Residue replacements in a nanobody directed against a DUF4288 protein

The target was a DUF4288 domain-containing protein from Gammaproteobacteria.

Target sequence: MFWVIDTKVKVLPQSSLPQDGSTFYFGRSIVPDESRENAVARLTATLEEDFMLVEEVSRVATYDSQQWDTEADEDYETKESYEEARQTGGIVFGCFASELSMED

Starting nanobody (VHH), numbered sequentially like the target: EVQLVESGGGVVQPGGSLRLSCAASGFTIRRSTLYWYRQAAGIERELIASIDGFGNTYYVDSVKGRFTISRDNSENTMYLQMNSLRAEDTGLYYCAAFVPRTEGEDPPKTYWGQGTLVTVSS

Modelled complex:
Amino acid sequence: MFWVIDTKVKVLPQSSLPQDGSTFYFGRSIVPDESRENAVARLTATLEEDFMLVEEVSRVATYDSQQWDTEADEDYETKESYEEARQTGGIVFGCFASELSMED
Amino acid sequence: EVQLVESGGGVVQPGGSLRLSCAASGFTIRRSTLYWYRQAAGIERELIASIDGFGNTYYVDSVKGRFTISRDNSENTMYLQMNSLRAEDTGLYYCAAFVPRTEGEDPPKTYWGQGTLVTVSS
């Protein structure tokens, strides 16, 4: 089972994620797991290893190819991440959008 | 293997324009946030622009309105259009990408190109 999880994270200075002065970043990740709760816990722990502290989990859904089938860039990212997670069996991260980049 | 290769740098007069390219190989840029940095002599490398996989952009104040970052996912290439160039824009321009990791891999890392030189002089 593959979970689509949207997070708001606080990125600490020690993180390897390049920073533009934003405090919060927003990303979508795919987590292969049988349990919703375990999927969220695994994602949270993995992000925290790179000093990305989960402030909010805004979406948790199972991957469904019909739900993500538009030509929008977000849907393409989600489909590509799912295919990689299916092939590798591991968590796949999408890009993390900074709050400052989203304000404009 | 992940590689980023910049091109398009050169010498221009003040007020001129240049377009830089950053060609990526070894990964698909769609899921990466992409960055342009610049480094003038004697100064630390500074972030000047970024673009994420959704097209959200960020610019530092000194280039806002003059520089435009863009990406072409089908060509796996990022661009920086630089207009109204000034002497203070002179420097070495680097592209960078934050490559997502899977669970259990080495820590995620940012990859860098070798840089392309931009000189703005009369």
């Amino acid at each position: 089972m593959f979970w689509v999880i949207d997070t708001k994270v606080k990125v600490l200075p020690q993180s390897s994620l390049p920073q533009d002065g934003s405090t919060f970043y927003f990303g979508r990740s795919i987590v292969p797991d049988e349990s919703r709760e375990n999927a969220v816990a695994r994602l949270t722990a993995t992000l925290e290893e790179d000093f990305m502290l989960v402030e909010e989990v805004s979406r948790v859904a199972t991957y469904d190819s019909q739900q993500w089938d538009t030509e929008a860039d977000e849907d393409y990212e989600t489909k590509e991440s799912y295919e990689e997670a299916r092939q590798t069996g591991g968590i796949v991260f999408g890009c993390f959008a900074s709050e400052l980049s989203m304000e404009d | 293997e992940v590689q980023l290769v910049e091109s398009g740098g050169g010498v221009v007069q003040p007020g001129g324009s240049l377009r830089l390219s950053c060609a990526a190989s070894g990964f698909t840029i769609r899921r990466s946030t992409l960055y342009w940095y610049r480094q003038a002599a004697g100064i630390e490398r500074e972030l000047i622009a970024s673009i994420d996989g959704f097209g959200n952009t960020y610019y530092v104040d000194s280039v806002k309105g003059r520089f435009t970052i863009s990406r072409d996912n089908s060509e796996n290439t990022m661009y920086l259009q630089m207009n109204s160039l000034r002497a203070e824009d002179t420097g070495l321009y680097y592209c960078a990408a934050f490559v997502p990791r899977t669970e259990g891999e080495d820590p995620p890392k940012t990859y860098w190109g070798q840089g392309t030189l931009v000189t703005v002089s009369s």

All structures and outcomes described here were computational predictions, and none was checked in the laboratory.

1. The first variant was p.Gly53Arg + p.Asn56Met, both in the nanobody's CDR2 loop. Gly53 had only grazed target Asp73 and Cys95, while Asn56 had rested against target Ser101 and Met102. Predicted affinity was far lower, and the starting nanobody remained the working design. The variant could not be placed reliably on the target. Arginine may have been too bulky for the space beside glycine, although either replacement could have been responsible.

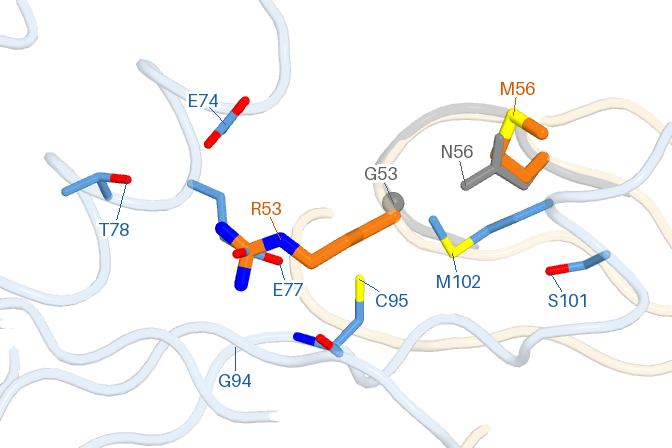
p.Gly53Arg + p.Asn56Met overlaid on the earlier pose, with old side chains gray, new ones orange and target residues, including Cys95, Ser101 and Met102, blue. The close-ups each come from a single predicted structure, whose polar contacts are dashed; a bond that most other predictions lack is treated as absent in the text.

2. In CDR3, p.Arg101Leu + p.Thr110Glu replaced an arginine salt-bridged to target Glu49 and a threonine that contacted target Pro18 and hydrogen-bonded to the backbone of target Ser16. This variant ranked far worse and yielded no dependable binding geometry. Both replacements made the loop more negative, which plausibly suited this acidic target poorly.

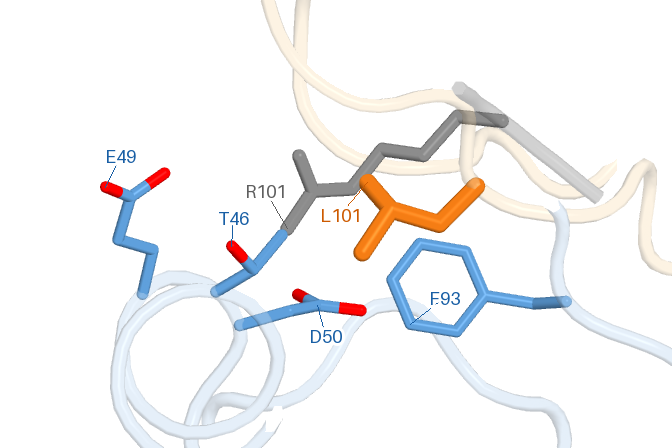
p.Arg101Leu beside target Thr46, Glu49, Asp50 and Phe93.

3. The pair p.Phe54His + p.Arg101Ile altered the same arginine and a CDR2 ring that lay against target Glu74 and Cys95. It was predicted to weaken binding. The modelled complex was too uncertain to assign new contacts, so the cost of a smaller, more polar ring could not be separated from that of the lost charge.

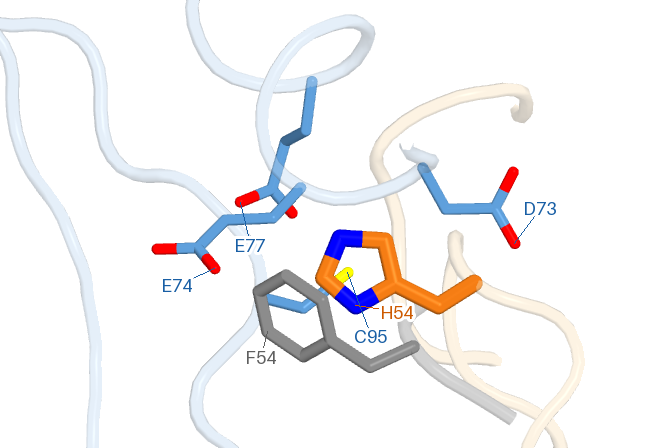
p.Phe54His beside target Asp73, Glu74, Glu77 and Cys95.

4. With p.Tyr35Arg + p.Gly53Ile, the CDR1 tyrosine covering target Pro18 was exchanged along with the glycine near target Asp73 and Cys95. Predicted affinity was much lower, and no credible pose emerged. A charged side chain may have been a poor partner for the nonpolar proline ring, or added bulk at binder position 53 may again have interfered.

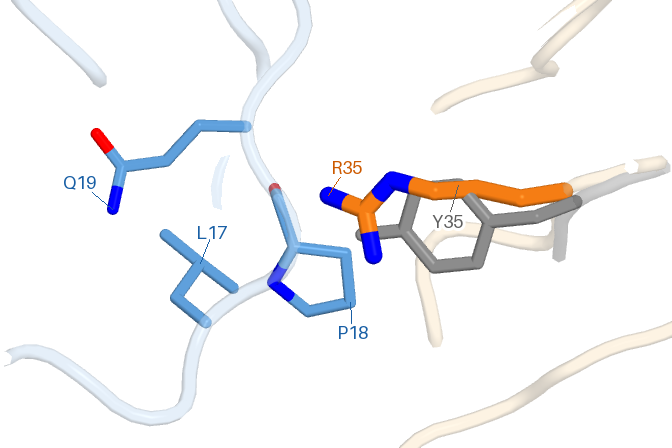
p.Tyr35Arg overlaid on the earlier pose, near target Leu17, Pro18 and Gln19.

5. Next, p.Asn56Trp + p.Thr110Val changed the residue beside target Ser101 and Met102 and the one hydrogen-bonded to target Ser16. The variant ranked far worse, with its placement unresolved. Valine lacks the hydroxyl of threonine and tryptophan is much larger than asparagine, so a lost hydrogen bond and crowding were both possible causes.

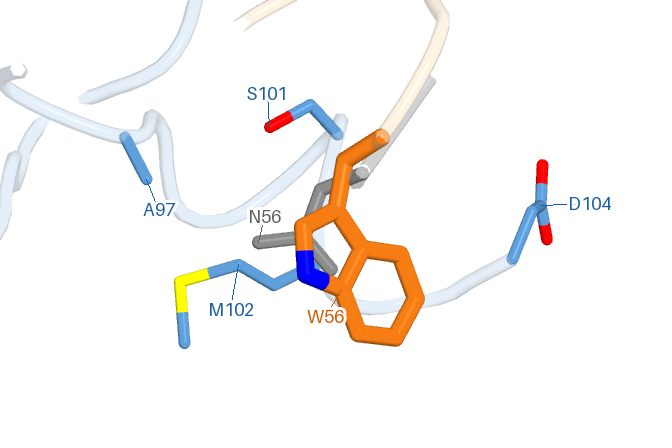
p.Asn56Trp beside target Ala97, Ser101, Met102 and Asp104.

6. The variant p.Arg30Gly + p.Phe54Asn changed two residues facing an acidic helical stretch. Arg30 in CDR1 had formed salt bridges with target Asp73 and Glu80 and leaned on target Tyr76, while Phe54 had met target Glu74 and Cys95. The pair was predicted to weaken binding greatly. No trustworthy complex was obtained, but removing two large side chains and a positive charge probably left little to hold this patch.

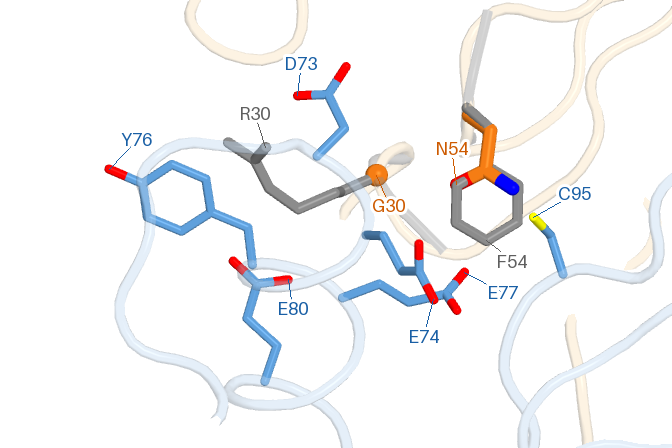
p.Arg30Gly + p.Phe54Asn overlaid on the earlier pose, near target Asp73, Glu74, Tyr76 and Glu80.

7. In p.Thr102Asn + p.Pro108Phe, both sites lay in CDR3. Thr102 had brushed target Glu84, Thr88, Ile91 and Val92, and Pro108 had contacted target Asp50 while its backbone hydrogen-bonded to target Ser16. Predicted affinity was higher, and this became the working design. Phe108 kept the backbone bond and settled against target Thr46, Leu47, Asp50 and Phe93, whereas Asn102 found no stable partner. Burial of the new ring in a partly hydrophobic patch seemed the likely benefit, although neither replacement was tried alone.

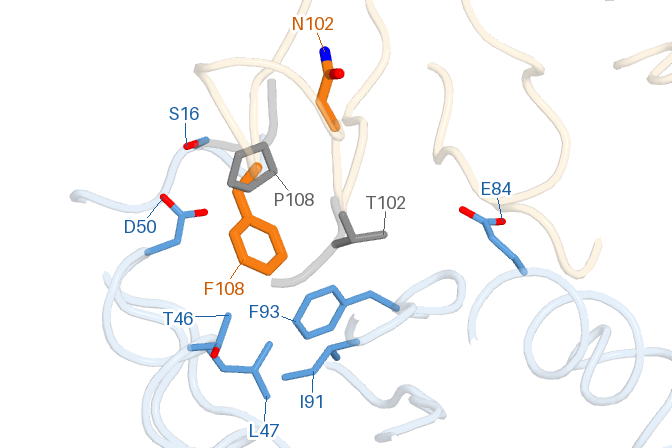
p.Thr102Asn + p.Pro108Phe with target Thr46, Leu47, Asp50, Glu84 and Phe93.

8. The CDR1 pair p.Arg30Ser + p.Thr33Gln replaced an arginine now salt-bridged to target Glu77 and a threonine at the edge of target Cys95 and Phe96. It ranked worse and was set aside. Ser30 hydrogen-bonded to target Glu80, and Gln33 lay against target Cys95 and Phe96, bonding to the latter's backbone. These additions may have been insufficient to repay the loss of a charge pair.

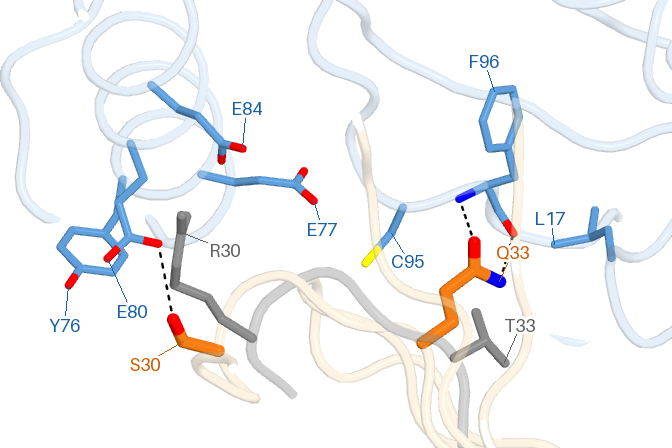
p.Arg30Ser + p.Thr33Gln with target Glu77, Glu80, Cys95 and Phe96.

9. The replacements p.Tyr35Val + p.Gly104Asn involved CDR1 and CDR3. Tyr35 had covered target Pro18 and hydrogen-bonded to its backbone, while Gly104 had made no lasting contact. The variant ranked far better and was adopted as the working design. Val35 still touched target Pro18, and Asn104 bonded to the backbone of target Thr88. Binder Arg101 gained a backbone-to-backbone hydrogen bond with target Phe93, and binder Pro100 and Asn102 reached target Gly94 and Val92, respectively. Meanwhile, binder Phe108 and Thr110 lost their bonds to target Ser16. Closer pairing of CDR3 with the target loop around Phe93 probably outweighed those losses.

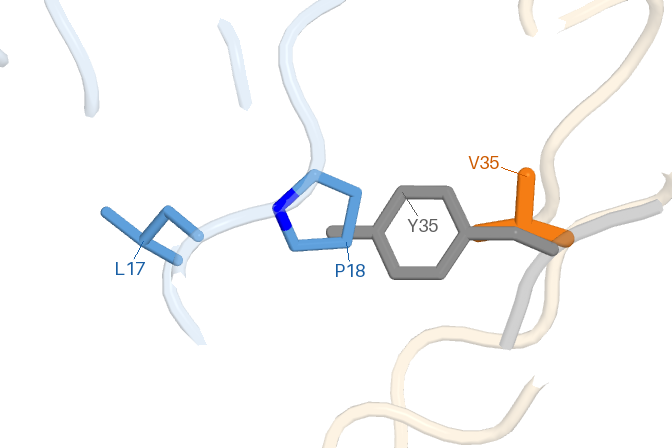
p.Tyr35Val beside target Leu17 and Pro18.

10. The variant p.Val35Tyr + p.Lys109Arg restored tyrosine beside target Pro18 and changed a CDR3 lysine that had no regular target partner. Predicted affinity was lower, so neither replacement was kept. Tyr35 contacted the proline without its earlier hydrogen bond, and Arg109 only skimmed target Ser16. Binder Phe108 regained its backbone bond to that serine but left target Phe96, a loss of aromatic packing that may have contributed.

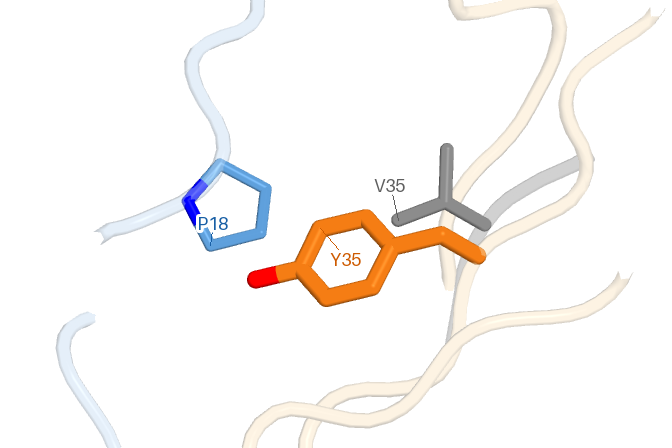
p.Val35Tyr beside target Pro18.

11. In p.Thr33Ile + p.Val35Tyr, the same reversion at the contact with target Pro18 accompanied replacement of a threonine lightly touching target Pro18, Cys95 and Phe96. The variant ranked about the same, leaving the working design unchanged. Ile33 nestled against target Tyr25 and Phe96, and Tyr35 recovered its bond to the proline backbone. Valine was therefore not indispensable at binder position 35, perhaps because the new hydrophobic contacts or the recovered bond compensated.

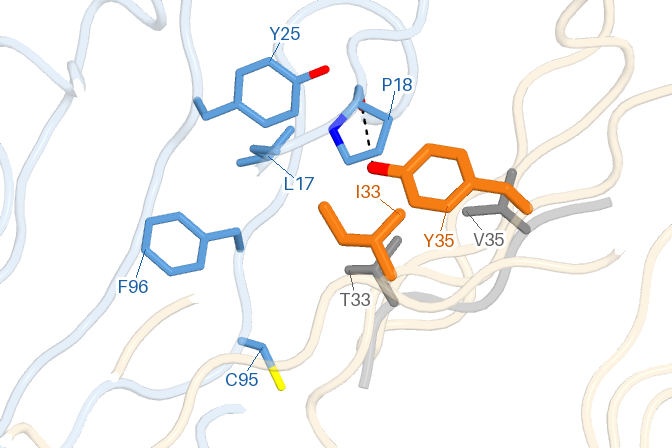
p.Thr33Ile + p.Val35Tyr with target Pro18, Tyr25, Cys95 and Phe96.

12. The CDR3 pair p.Glu103Gln + p.Pro107Gln came next. Glu103 had formed a salt bridge with target Arg42, contacted target Gly90 and Ile91, and hydrogen-bonded to the latter's backbone. Pro107 had rested on target Phe93. These replacements were predicted to weaken binding sharply. Neither glutamine held a steady contact, and binder Pro100 lost target Phe93, although binder Arg101 gained contacts that included a salt bridge to target Glu49. Losing a charged anchor and a rigid proline together probably disturbed the loop's fit.

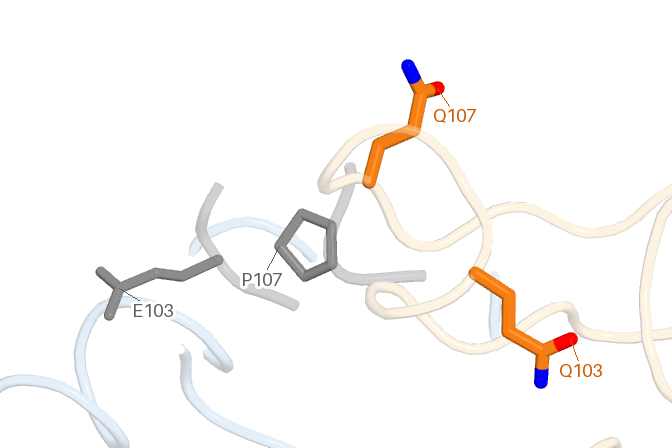
p.Glu103Gln + p.Pro107Gln, with the earlier binder overlaid on the new pose and no target residue near enough to draw.

13. With p.Asn56Asp + p.Asn102Arg, two neutral amides became charged groups. Asn56 had adjoined target Ser101 and Met102, while Asn102 by now hydrogen-bonded to target Glu84 and touched target Val92. The variant ranked far worse, and its contacts could not be established. Aspartate may have been repelled by the target's acidic C-terminus, and arginine may have been too long to exploit the nearby glutamate.

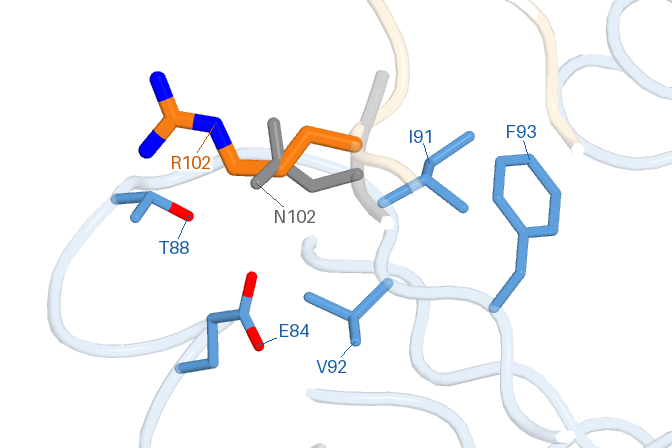
p.Asn102Arg beside target Glu84, Thr88 and Val92.

14. The variant p.Pro100Thr + p.Pro107Leu exchanged two CDR3 prolines that both lay against target Phe93, with Pro100 also meeting target Gly94. Predicted affinity was lower. Yet those contacts persisted, Thr100 added a hydrogen bond to the backbone of target Phe93, and Leu107 reached target Thr46 and Asp50. The contacts did not explain the result, although the prolines may have helped by holding the loop in shape.

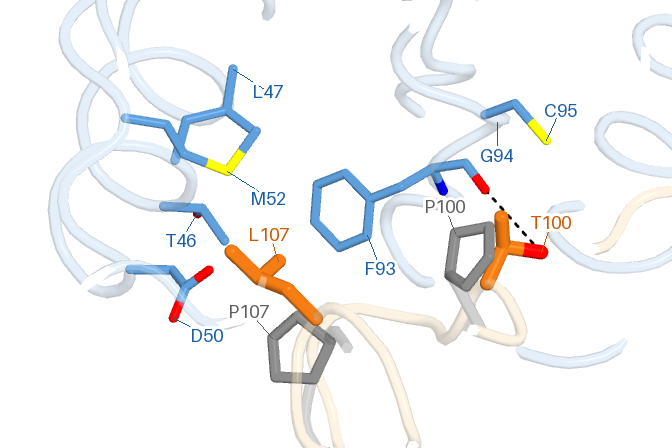
p.Pro100Thr + p.Pro107Leu with target Thr46, Asp50, Phe93 and Gly94.

15. In p.Thr33Gln + p.Phe54Arg, the threonine had been marginally in contact with target Pro18, Cys95 and Phe96, and the phenylalanine had spanned target Asp73, Glu74, Glu77 and Cys95. The combination was predicted to weaken binding. Gln33 touched target Pro18, and Arg54 formed a salt bridge with target Glu77. That charge pair may have been worth less than the ring's broad packing, but Gln33, also present in variant 8, could have shared the cost.

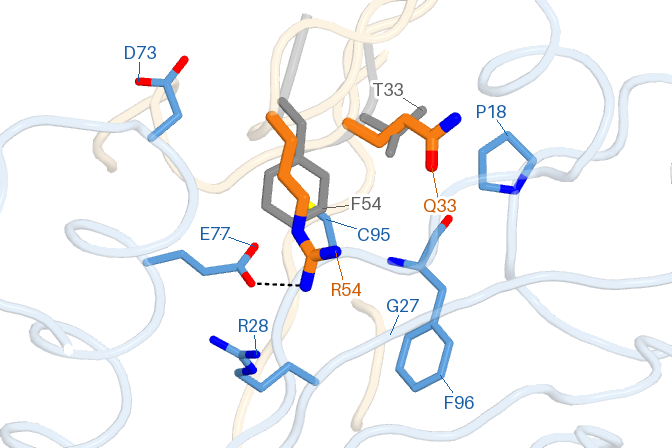
p.Thr33Gln + p.Phe54Arg with target Pro18, Asp73, Glu77 and Cys95.

16. The pair p.Asn56Val + p.Asn102Phe put hydrophobic residues in place of the asparagine beside target Ser101 and Met102 and the one bonded to target Glu84. It ranked far worse, and no convincing orientation was found. Phenylalanine could not have supplied that side-chain hydrogen bond, and branched valine may have fitted CDR2 poorly.

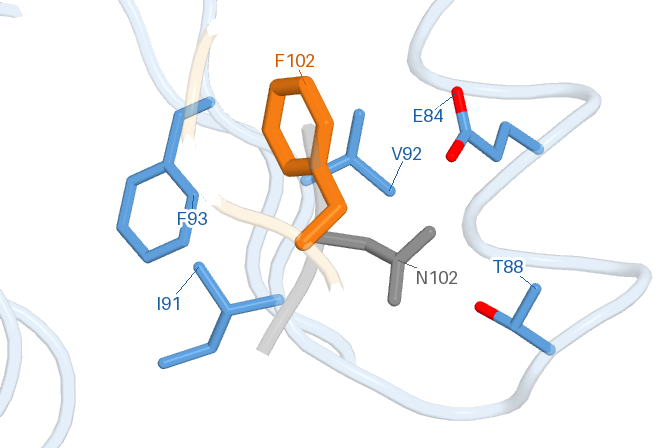
p.Asn102Phe overlaid on the earlier pose, near target Glu84, Thr88 and Val92.

17. The variant p.Asn56Arg + p.Asn102Thr changed the same asparagines, one against target Ser101 and Met102, the other against target Glu84 and Val92. Predicted affinity was far lower, and the working design stood. Arg56 retained both neighbours, whereas Thr102 touched only target Thr88. The missing bond to target Glu84 may have mattered, but a cost from Arg56 could not be excluded.

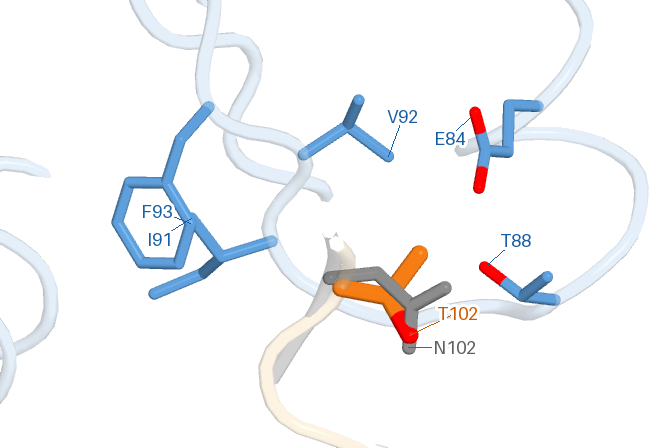
p.Asn102Thr beside target Glu84, Thr88 and Val92.

The best design overall was variant 9, which carried p.Tyr35Val + p.Thr102Asn + p.Gly104Asn + p.Pro108Phe. It ranked far better than the starting nanobody, and its interface was modelled with confidence.

Final sequence: EVQLVESGGGVVQPGGSLRLSCAASGFTIRRSTLVWYRQAAGIERELIASIDGFGNTYYVDSVKGRFTISRDNSENTMYLQMNSLRAEDTGLYYCAAFVPRNENEDPFKTYWGQGTLVTVSS

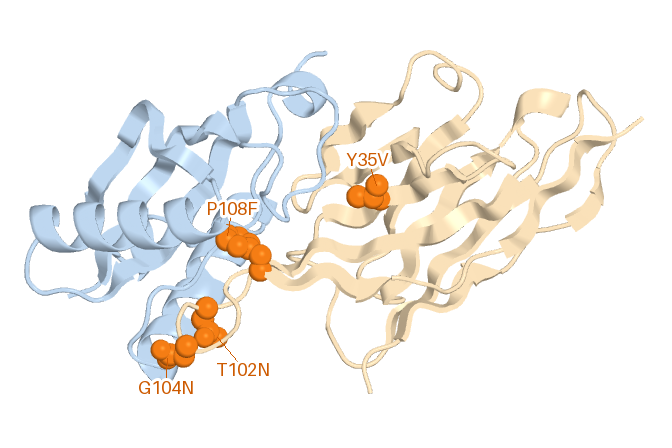
The whole final complex, with the target pale blue, the binder pale orange and side chains differing from the start as orange spheres.

Taken together, the predictions favored a CDR3 that followed the target from Thr88 to Gly94, with binder Arg101 and Glu103 pairing backbone to backbone with target Phe93 and Ile91. The preferred side chains were an acid at binder position 103 for target Arg42, short amides at 102 and 104 for target Glu84 and Thr88, and prolines at 100 and 107. An aromatic ring at binder position 108 suited the hydrophobic patch of target Leu47, Met52, Phe93 and Phe96.

Elsewhere on the binder, the predictions favored arginine at 30 and phenylalanine at 54 against the acidic helical stretch, asparagine at 56, and valine or, in one context, tyrosine at 35 over target Pro18. Binder Arg31, Tyr58 and Phe98 also carried the modelled interface but were never varied. Because replacements always came in pairs, each positional preference remained an inference. Within that limit, the predictions argued against enlarging binder Gly53, exchanging Asn56 or the CDR3 prolines at 100 and 107, and removing the charges at 30, 101 and 103. An added hydrogen bond or salt bridge was not enough to raise predicted affinity when an existing charge pair, broad aromatic contact or loop constraint at those sites was given up with it.